The target is the RcsF protein from Pseudidiomarina.

Target sequence: MKSLSLVAVLFIIAGCATNQSPVNEVDIAAAETVEFMRPYELSRNDVSFVSLGRVQGESCQANVFSNKPTQQEALLRMKVAAAELGANRLILRRCQQDQTDECRARWICTGDAHQSQPLH

Starting minibinder sequence: QSMIERIYKLIIEQGDEKLLKIFERLLKRMKERKERKKKKKNDDEYDPEEEIEELYLEKILEILEKRKQ

Modelled complex:
């Protein structure tokens, strides 16, 4: 009775660590709910703002066969990240290009997410 | 221009009402932004919303064209 049993040799073969999924319809819908604003708009007296924190978005070229990164994609993905926090307004802080261990080339943008509500 | 017309044609052919609403809202905001610029003539300030307008259109078109088999 020497059955060797099973083995759960399973594996998640994952392949792919840092490939970014293409921007899809769900991302477009989310990004469209968030609008950039200027910092001075926080002083309006007809709207209240609640800070939801800092967000970022990136466009990553994982290898030479992937599409080159763009600032526009990084901006759009940052709007998606802001939408995931429930924001409807976003203040851009900066965008920059760099390289990381995972990205042969990258655009990254950072900003501050807010939810605005009319007073009353 | 012709990208906008192509998007309309494909959305109508595919009957995607949710994407049509998104697209029409984008067009409305693009028009409103252009009207504000005419009034102010202040064009030296960076506008990230304008920066990504074409990307929105390109991705919508890309989504619609992939569905065409």
């Amino acid at each position: 009775m020497k059955s060797l049993s099973l083995v759960a040799v399973l594996f998640i073969i994952a392949g792919c660590a840092t490939n970014q999924s293409p921007v899809n319809e769900v991302d477009i819908a989310a990004a469209e709910t968030v609008e950039f604003m200027r910092p001075y708009e926080l002083s309006r007296n007809d709207v209240s703002f609640v800070s939801l924190g800092r967000v970022q978005g990136e466009s990553c070229q994982a290898n030479v066969f992937s599409n080159k990164p763009t600032q526009q994609e990084a901006l759009l993905r940052m709007k998606v990240a802001a939408a995931e926090l429930g924001a409807n307004r976003l203040i851009l802080r900066r965008c920059q290009q760099d390289q990381t261990d995972e990205c042969r080339a990258r655009w990254i943008c950072t900003g501050d997410a807010h939810q605005s509500q009319p007073l009353h | 221009q012709s990208m906008i017309e192509r998007i309309y044609k494909l959305i109508i052919e595919q009957g995607d009402e949710k994407l049509l609403k998104i697209f029409e809202r984008l067009l409305k905001r693009m028009k409103e932004r252009k009207e504000r610029k005419k009034k102010k003539k202040n064009d030296d300030e960076y506008d990230p919303e304008e920066e990504i307008e074409e990307l929105y259109l390109e991705k919508i078109l890309e989504i619609l064209e992939k569905r065409k088999q």

All structures and binding effects described here come from computation, not from measurement.

## Mutant 1: R29Y

Binder R29, in helix 2, lies near another positive charge, target K79. Compared with the parent sequence, meaning the best design so far, R29Y is predicted to bind about equally well.

The tyrosine rests against target E35, which also gains salt bridges from binder R33 and R36, but some packing on target E32 and F36 is lost. These changes may cancel out. The parent sequence stays.

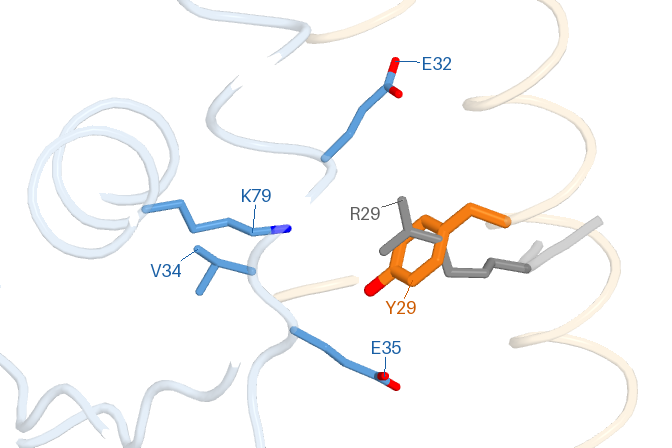
R29Y, with the old side chain in gray, the new one in orange, and target E32, V34, E35 and K79 in blue. Throughout, dashed lines are the polar contacts of just the one model drawn; the text counts only contacts that most of the models share.

## Mutant 2: L19N and L55H

Binder L19, in helix 2, grazes target E25, while binder L55, in helix 3, lies against target Q72, E73 and L76. With both mutations, the modelled interaction loses strength.

The asparagine hydrogen-bonds to target E25, and the histidine keeps target Q72 and E73 but loses L76. Giving up a hydrophobic contact is a plausible cause, though the two mutations cannot be separated.

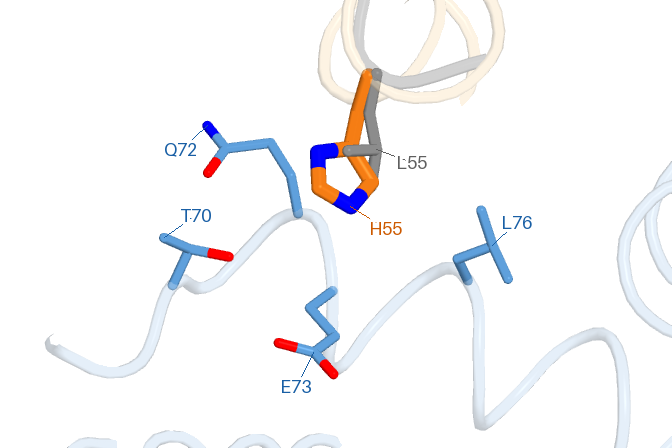
L55H beside target T70, Q72, E73 and L76.

## Mutant 3: K59M

Binder K59, in helix 3, contacts target V23 and I28. After K59M, predicted binding drops far below that of the parent sequence.

Methionine keeps both contacts and adds target L76, while binder Y56 loses its contact with target I28. The lysine's charge may matter, but the contacts do not explain so large a drop.

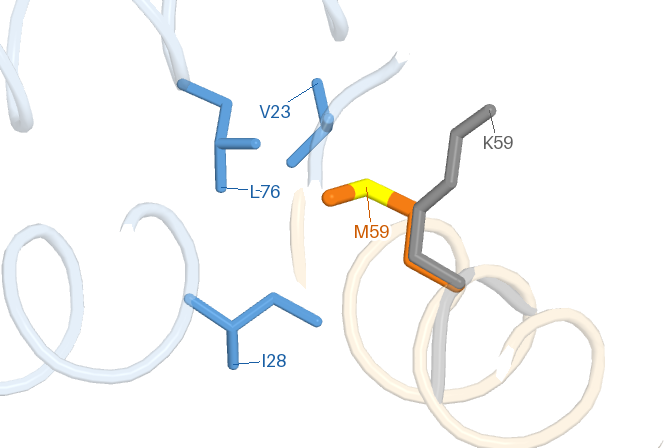
K59M with target V23, I28 and L76.

## Mutant 4: D16R and P48F

Binder D16 sits in a loop near the like charge of target E25. Binder P48, at the start of helix 3, nestles against target F36, L75 and L92. The computed effect of the pair on binding is strongly unfavorable.

The mutant cannot be placed reliably on the target, so its contacts are unknown. Phenylalanine may be too bulky for the proline's site, but neither mutation is tested alone.

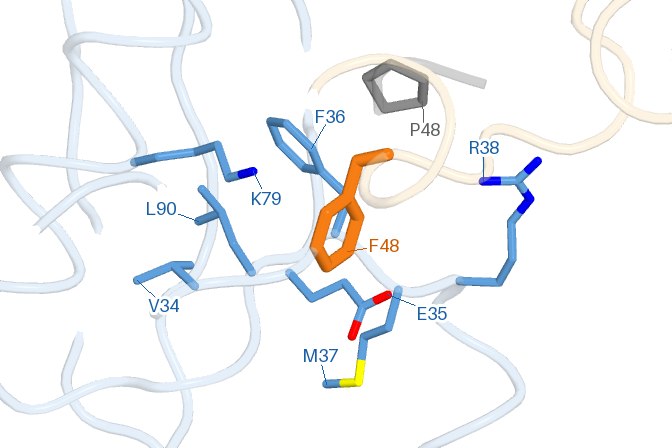
P48F overlaid on the parent's pose, with target residues including F36, M37, R38 and K79.

## Mutant 5: I60Y

Binder I60, in helix 3, makes only a glancing contact with target I28. In the prediction, I60Y underperforms the parent sequence.

The tyrosine lies against target I28 and hydrogen-bonds to target E32. However, binder I22 and R25 both lose their hold on E32, including a salt bridge. The large ring probably displaces contacts worth more than those it adds.

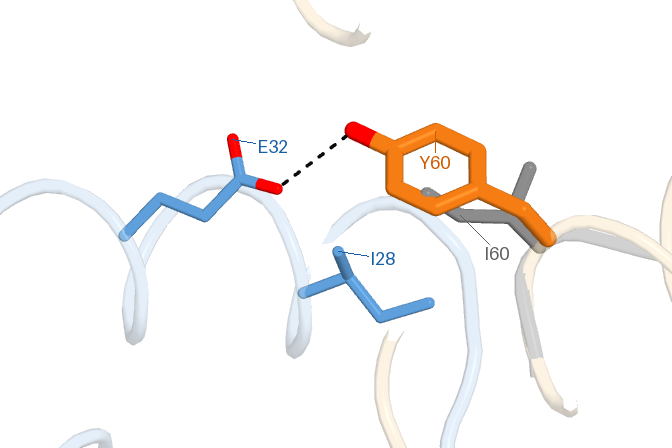
I60Y next to target I28 and E32.

## Mutant 6: E49D

Binder E49, in helix 3, touches target F36, hydrogen-bonds to its backbone and forms a salt bridge with target K79. E49D leaves the design a stronger predicted binder, and this mutant becomes the parent sequence.

Aspartate keeps all of these interactions. Elsewhere, binder I60 settles against target I28, and binder R29 is no longer close to target K79. The shorter side chain may hold the same partners with less flexibility and a better overall fit.

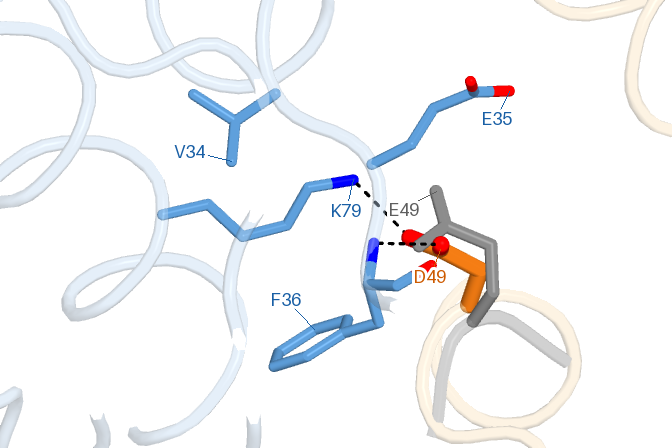
E49D among target V34, E35, F36 and K79.

## Mutant 7: K18R

Binder K18, in helix 2, just brushes target E25. Set against the parent sequence, K18R is judged about equivalent in predicted binding.

Arginine only skims target E25 and A29, so exchanging one positive residue for another probably changes little at this edge. The mutation is not kept.

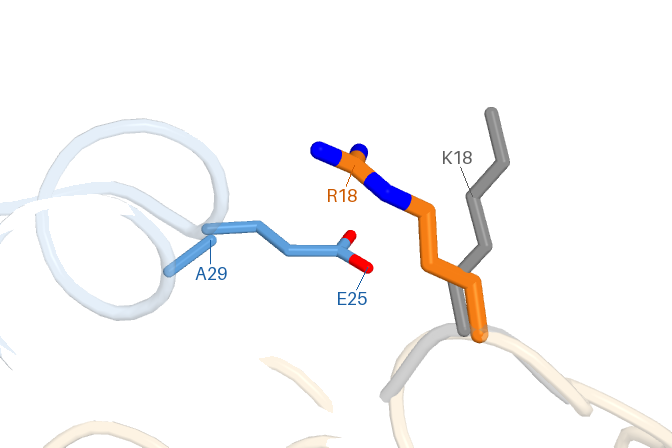
K18R near target E25 and A29.

## Mutant 8: I52D and L55I

In helix 3, binder I52 contacts target Q72, L75 and K79, and binder L55 contacts target Q72, E73 and L76. The mutant's modelled interaction is far weaker than that of the parent sequence.

Both new residues reach only target Q72, the aspartate just faintly. Binder E45 also loses its salt bridge to target R38, and binder Y46 its hydrogen bond to target Q71. A charge is probably costly beside the target's leucines, although the altered branching at binder position 55 may contribute.

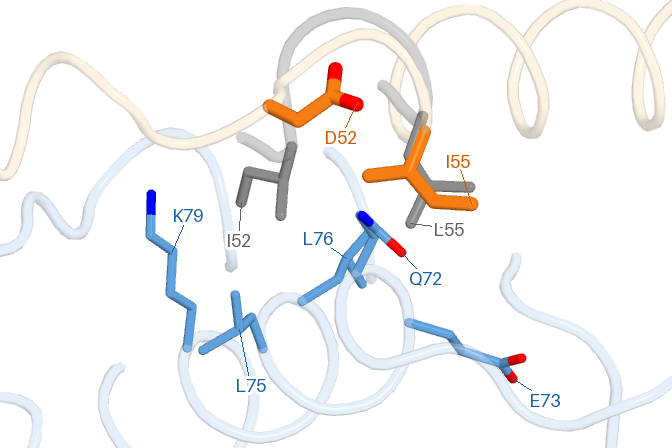
I52D and L55I facing target Q72, E73, L75, L76 and K79.

## Mutant 9: D49E and E54K

Binder D49 engages target F36 and K79, while binder E54, also in helix 3, has no lasting target contact. According to the model, binding moves downward after these mutations.

The glutamate keeps the aspartate's partners and also touches target E35, which loses its salbridge partner, binder R29. The lysine finds no steady partner. Since D49E reverses the favorable mutation of mutant 6, it is the likelier cause.

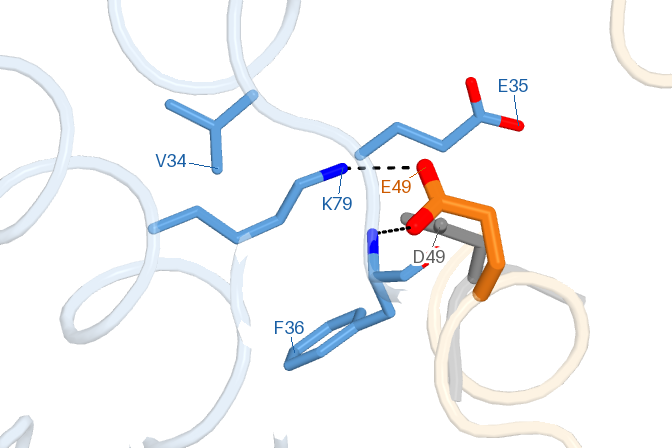
D49E with target V34, E35, F36 and K79.

## Mutant 10: I22A

Binder I22, in helix 2, rests on target A29 and E32. The predicted effect of I22A is unfavorable for binding.

Alanine touches the same residues, but binder L19 loses contact with target E25, and binder D49 now lies near the like charge of target E35. A lone methyl group probably fills this space too poorly.

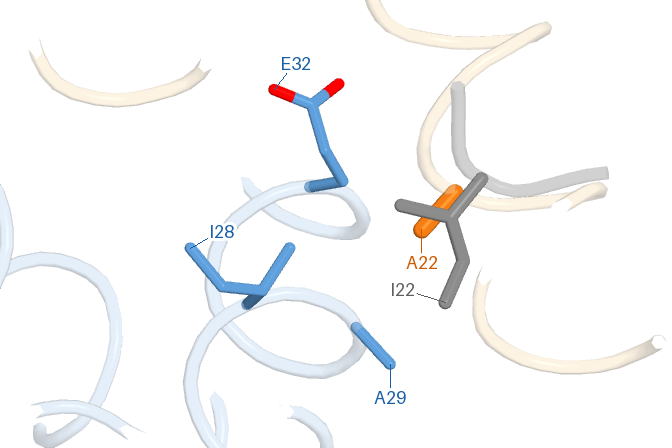
I22A opposite target I28, A29 and E32.

## Mutant 11: D49P

Binder D49 hydrogen-bonds to the backbone of target F36 and pairs with target K79. D49P is predicted to underperform the parent sequence by a wide margin.

No trustworthy bound arrangement emerges. Proline's side chain can make neither polar interaction and may also distort the helix, which could explain the result.

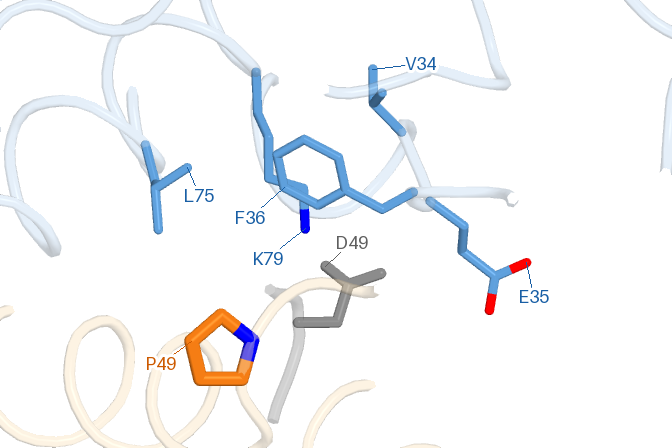
D49P overlaid on the parent's pose, with target V34, E35, F36, L75 and K79.

## Mutant 12: R29H and I52Q

In the current parent sequence, binder R29 forms salt bridges with target E32 and E35 and hydrogen-bonds to the E32 backbone. Binder I52 lies against target Q72, L75 and K79. The two mutations leave the design a weaker predicted binder.

Histidine touches target E32 but makes none of those polar bonds. Glutamine hydrogen-bonds to target Q72 and the L76 backbone, yet the binder's loop loses polar links to target R38 and Q71. Either the lost charge or the polar group beside the target's leucines could be responsible.

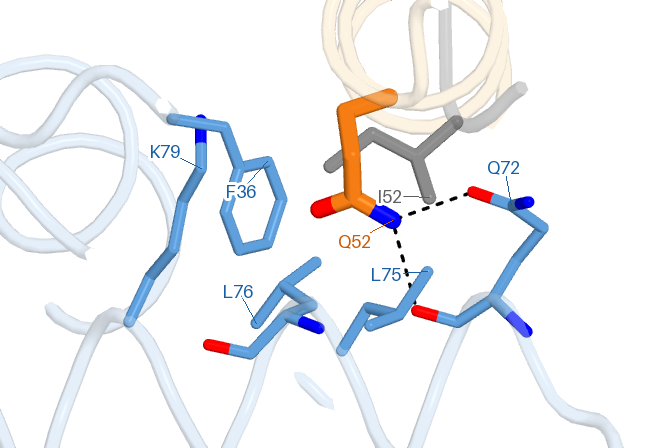
I52Q among target F36, Q72, L75, L76 and K79.

## Mutant 13: R29K and Y56M

Binder R29 pairs with target E32 and E35. Binder Y56, in helix 3, contacts target I28, A31, E32 and L76, and hydrogen-bonds to target K79 and the A31 backbone. Against the parent sequence, the mutant's computed binding is judged better, so both mutations are carried forward.

Lysine keeps the bonds to target E32 and touches E35 without a salt bridge. Methionine keeps the tyrosine's packing partners without its hydrogen bonds. A flexible nonpolar chain may suit this largely hydrophobic patch, but neither mutation can be credited alone.

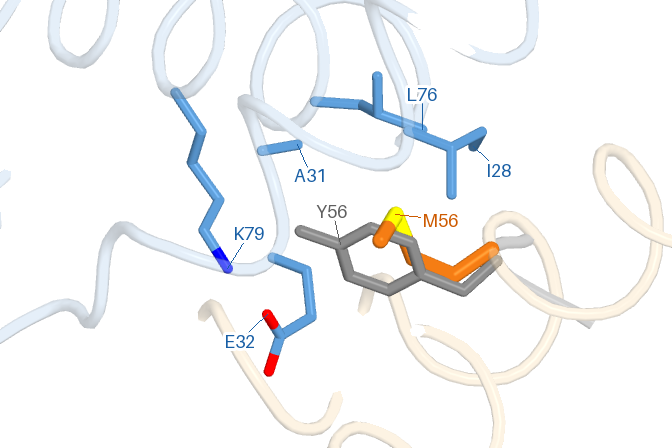
Y56M surrounded by target I28, A31, E32, L76 and K79.

## Mutant 14: I22V

Binder I22 still rests on target A29 and E32. With I22V, the modelled interaction roughly keeps the strength of the parent sequence, which is retained.

Valine holds both contacts. Taken with I22A, this suggests that a branched hydrophobic side chain supplies enough bulk here, whereas alanine does not.

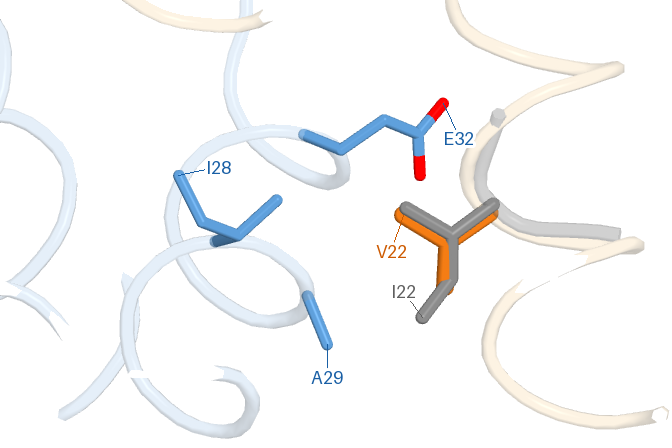
I22V opposite target I28, A29 and E32.

## Mutant 15: K18R

In this parent sequence, binder K18 has no persistent target contact. Predicted binding after K18R moves neither clearly up nor down.

Arginine also finds no partner, probably because the position is peripheral. The mutation is not kept.

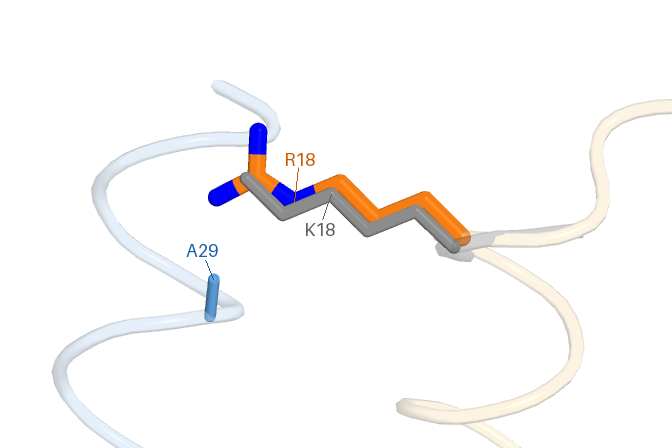
K18R shown with target A29.

## Mutant 16: I4K and K40S

Binder I4, in helix 1, makes no stable target contact, and binder K40, in a loop, grazes target Y40. The computed effect of the pair is about neutral for binding.

Neither new residue engages the target consistently, so there seems little to gain or lose. The parent sequence stays.

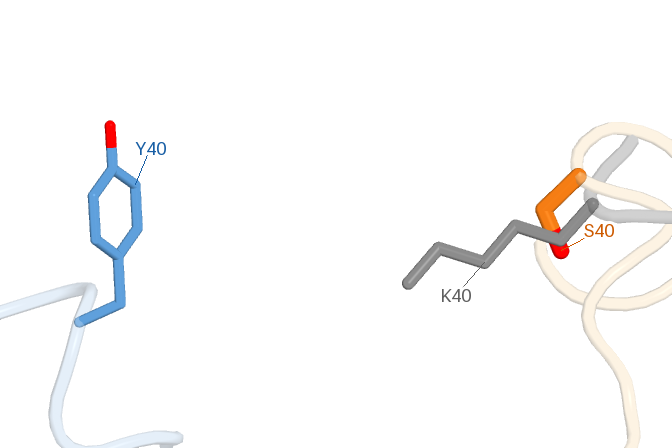
K40S shown with target Y40.

## Mutant 17: D16N

Binder D16 lies close to target E25, and both are negative. In predicted binding, D16N roughly matches the parent sequence and is not adopted.

Asparagine removes the like-charge pairing and only brushes target E25. Any repulsion from the aspartate is therefore probably mild.

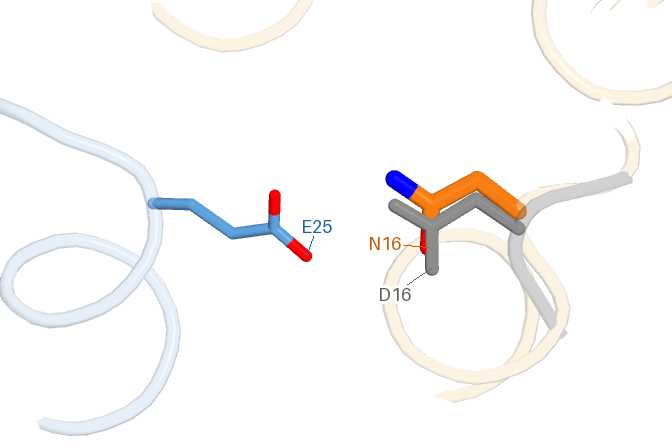
D16N near target E25.

## Mutant 18: E45Q

Binder E45, in the loop before helix 3, lies against target R38 and forms a salt bridge with it. E45Q leaves the design an about equally good predicted binder, and the parent sequence stands.

Glutamine hydrogen-bonds to target R38, which apparently makes up for the lost salt bridge.

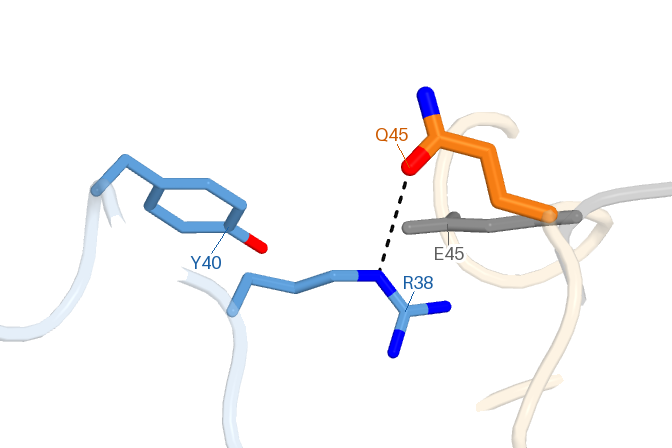
E45Q beside target R38 and Y40.

## What the target wants from a binder

The best design carries R29K, E49D and Y56M, and is predicted to bind far better than the starting sequence.

Final sequence: QSMIERIYKLIIEQGDEKLLKIFERLLKKMKERKERKKKKKNDDEYDPDEEIEELMLEKILEILEKRKQ

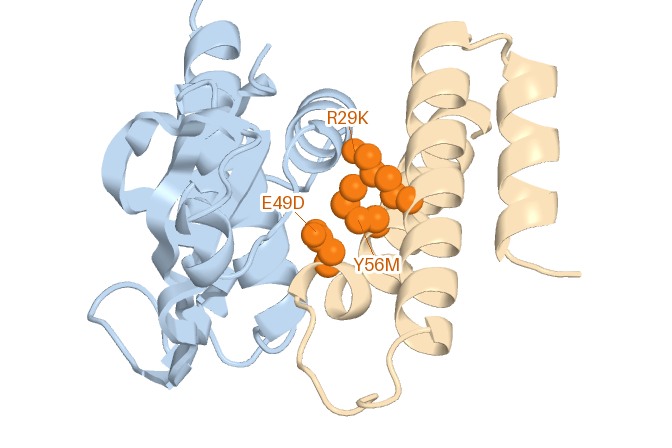
The whole final complex, with the target in pale blue, the binder in pale orange and the side chains that differ from the start as orange spheres.

Binder helix 3 carries most of the modelled interface. The predictions favor nonpolar residues at binder P48, I52, L55 and M56, which cover target I28, A31, F36, L75, L76 and L92. They prefer aspartate to glutamate at binder position 49, facing target K79 and the F36 backbone, and strongly prefer lysine to methionine at binder position 59.

On binder helix 2, the favored design offers positive R25 and K29 to target E32, although tyrosine is tolerated at position 29 in the starting sequence. Binder position 22 accepts isoleucine or valine, and loop position 45 accepts glutamate or glutamine against target R38. The binder mutations D16N, K18R and the I4K and K40S pair make little predicted difference.

The predictions argue against alanine at binder position 22, proline at 49 and tyrosine at 60. With less certainty, because these mutations come in pairs, they also disfavor a bulky ring at binder position 48 and polar or charged residues at 52 and 55.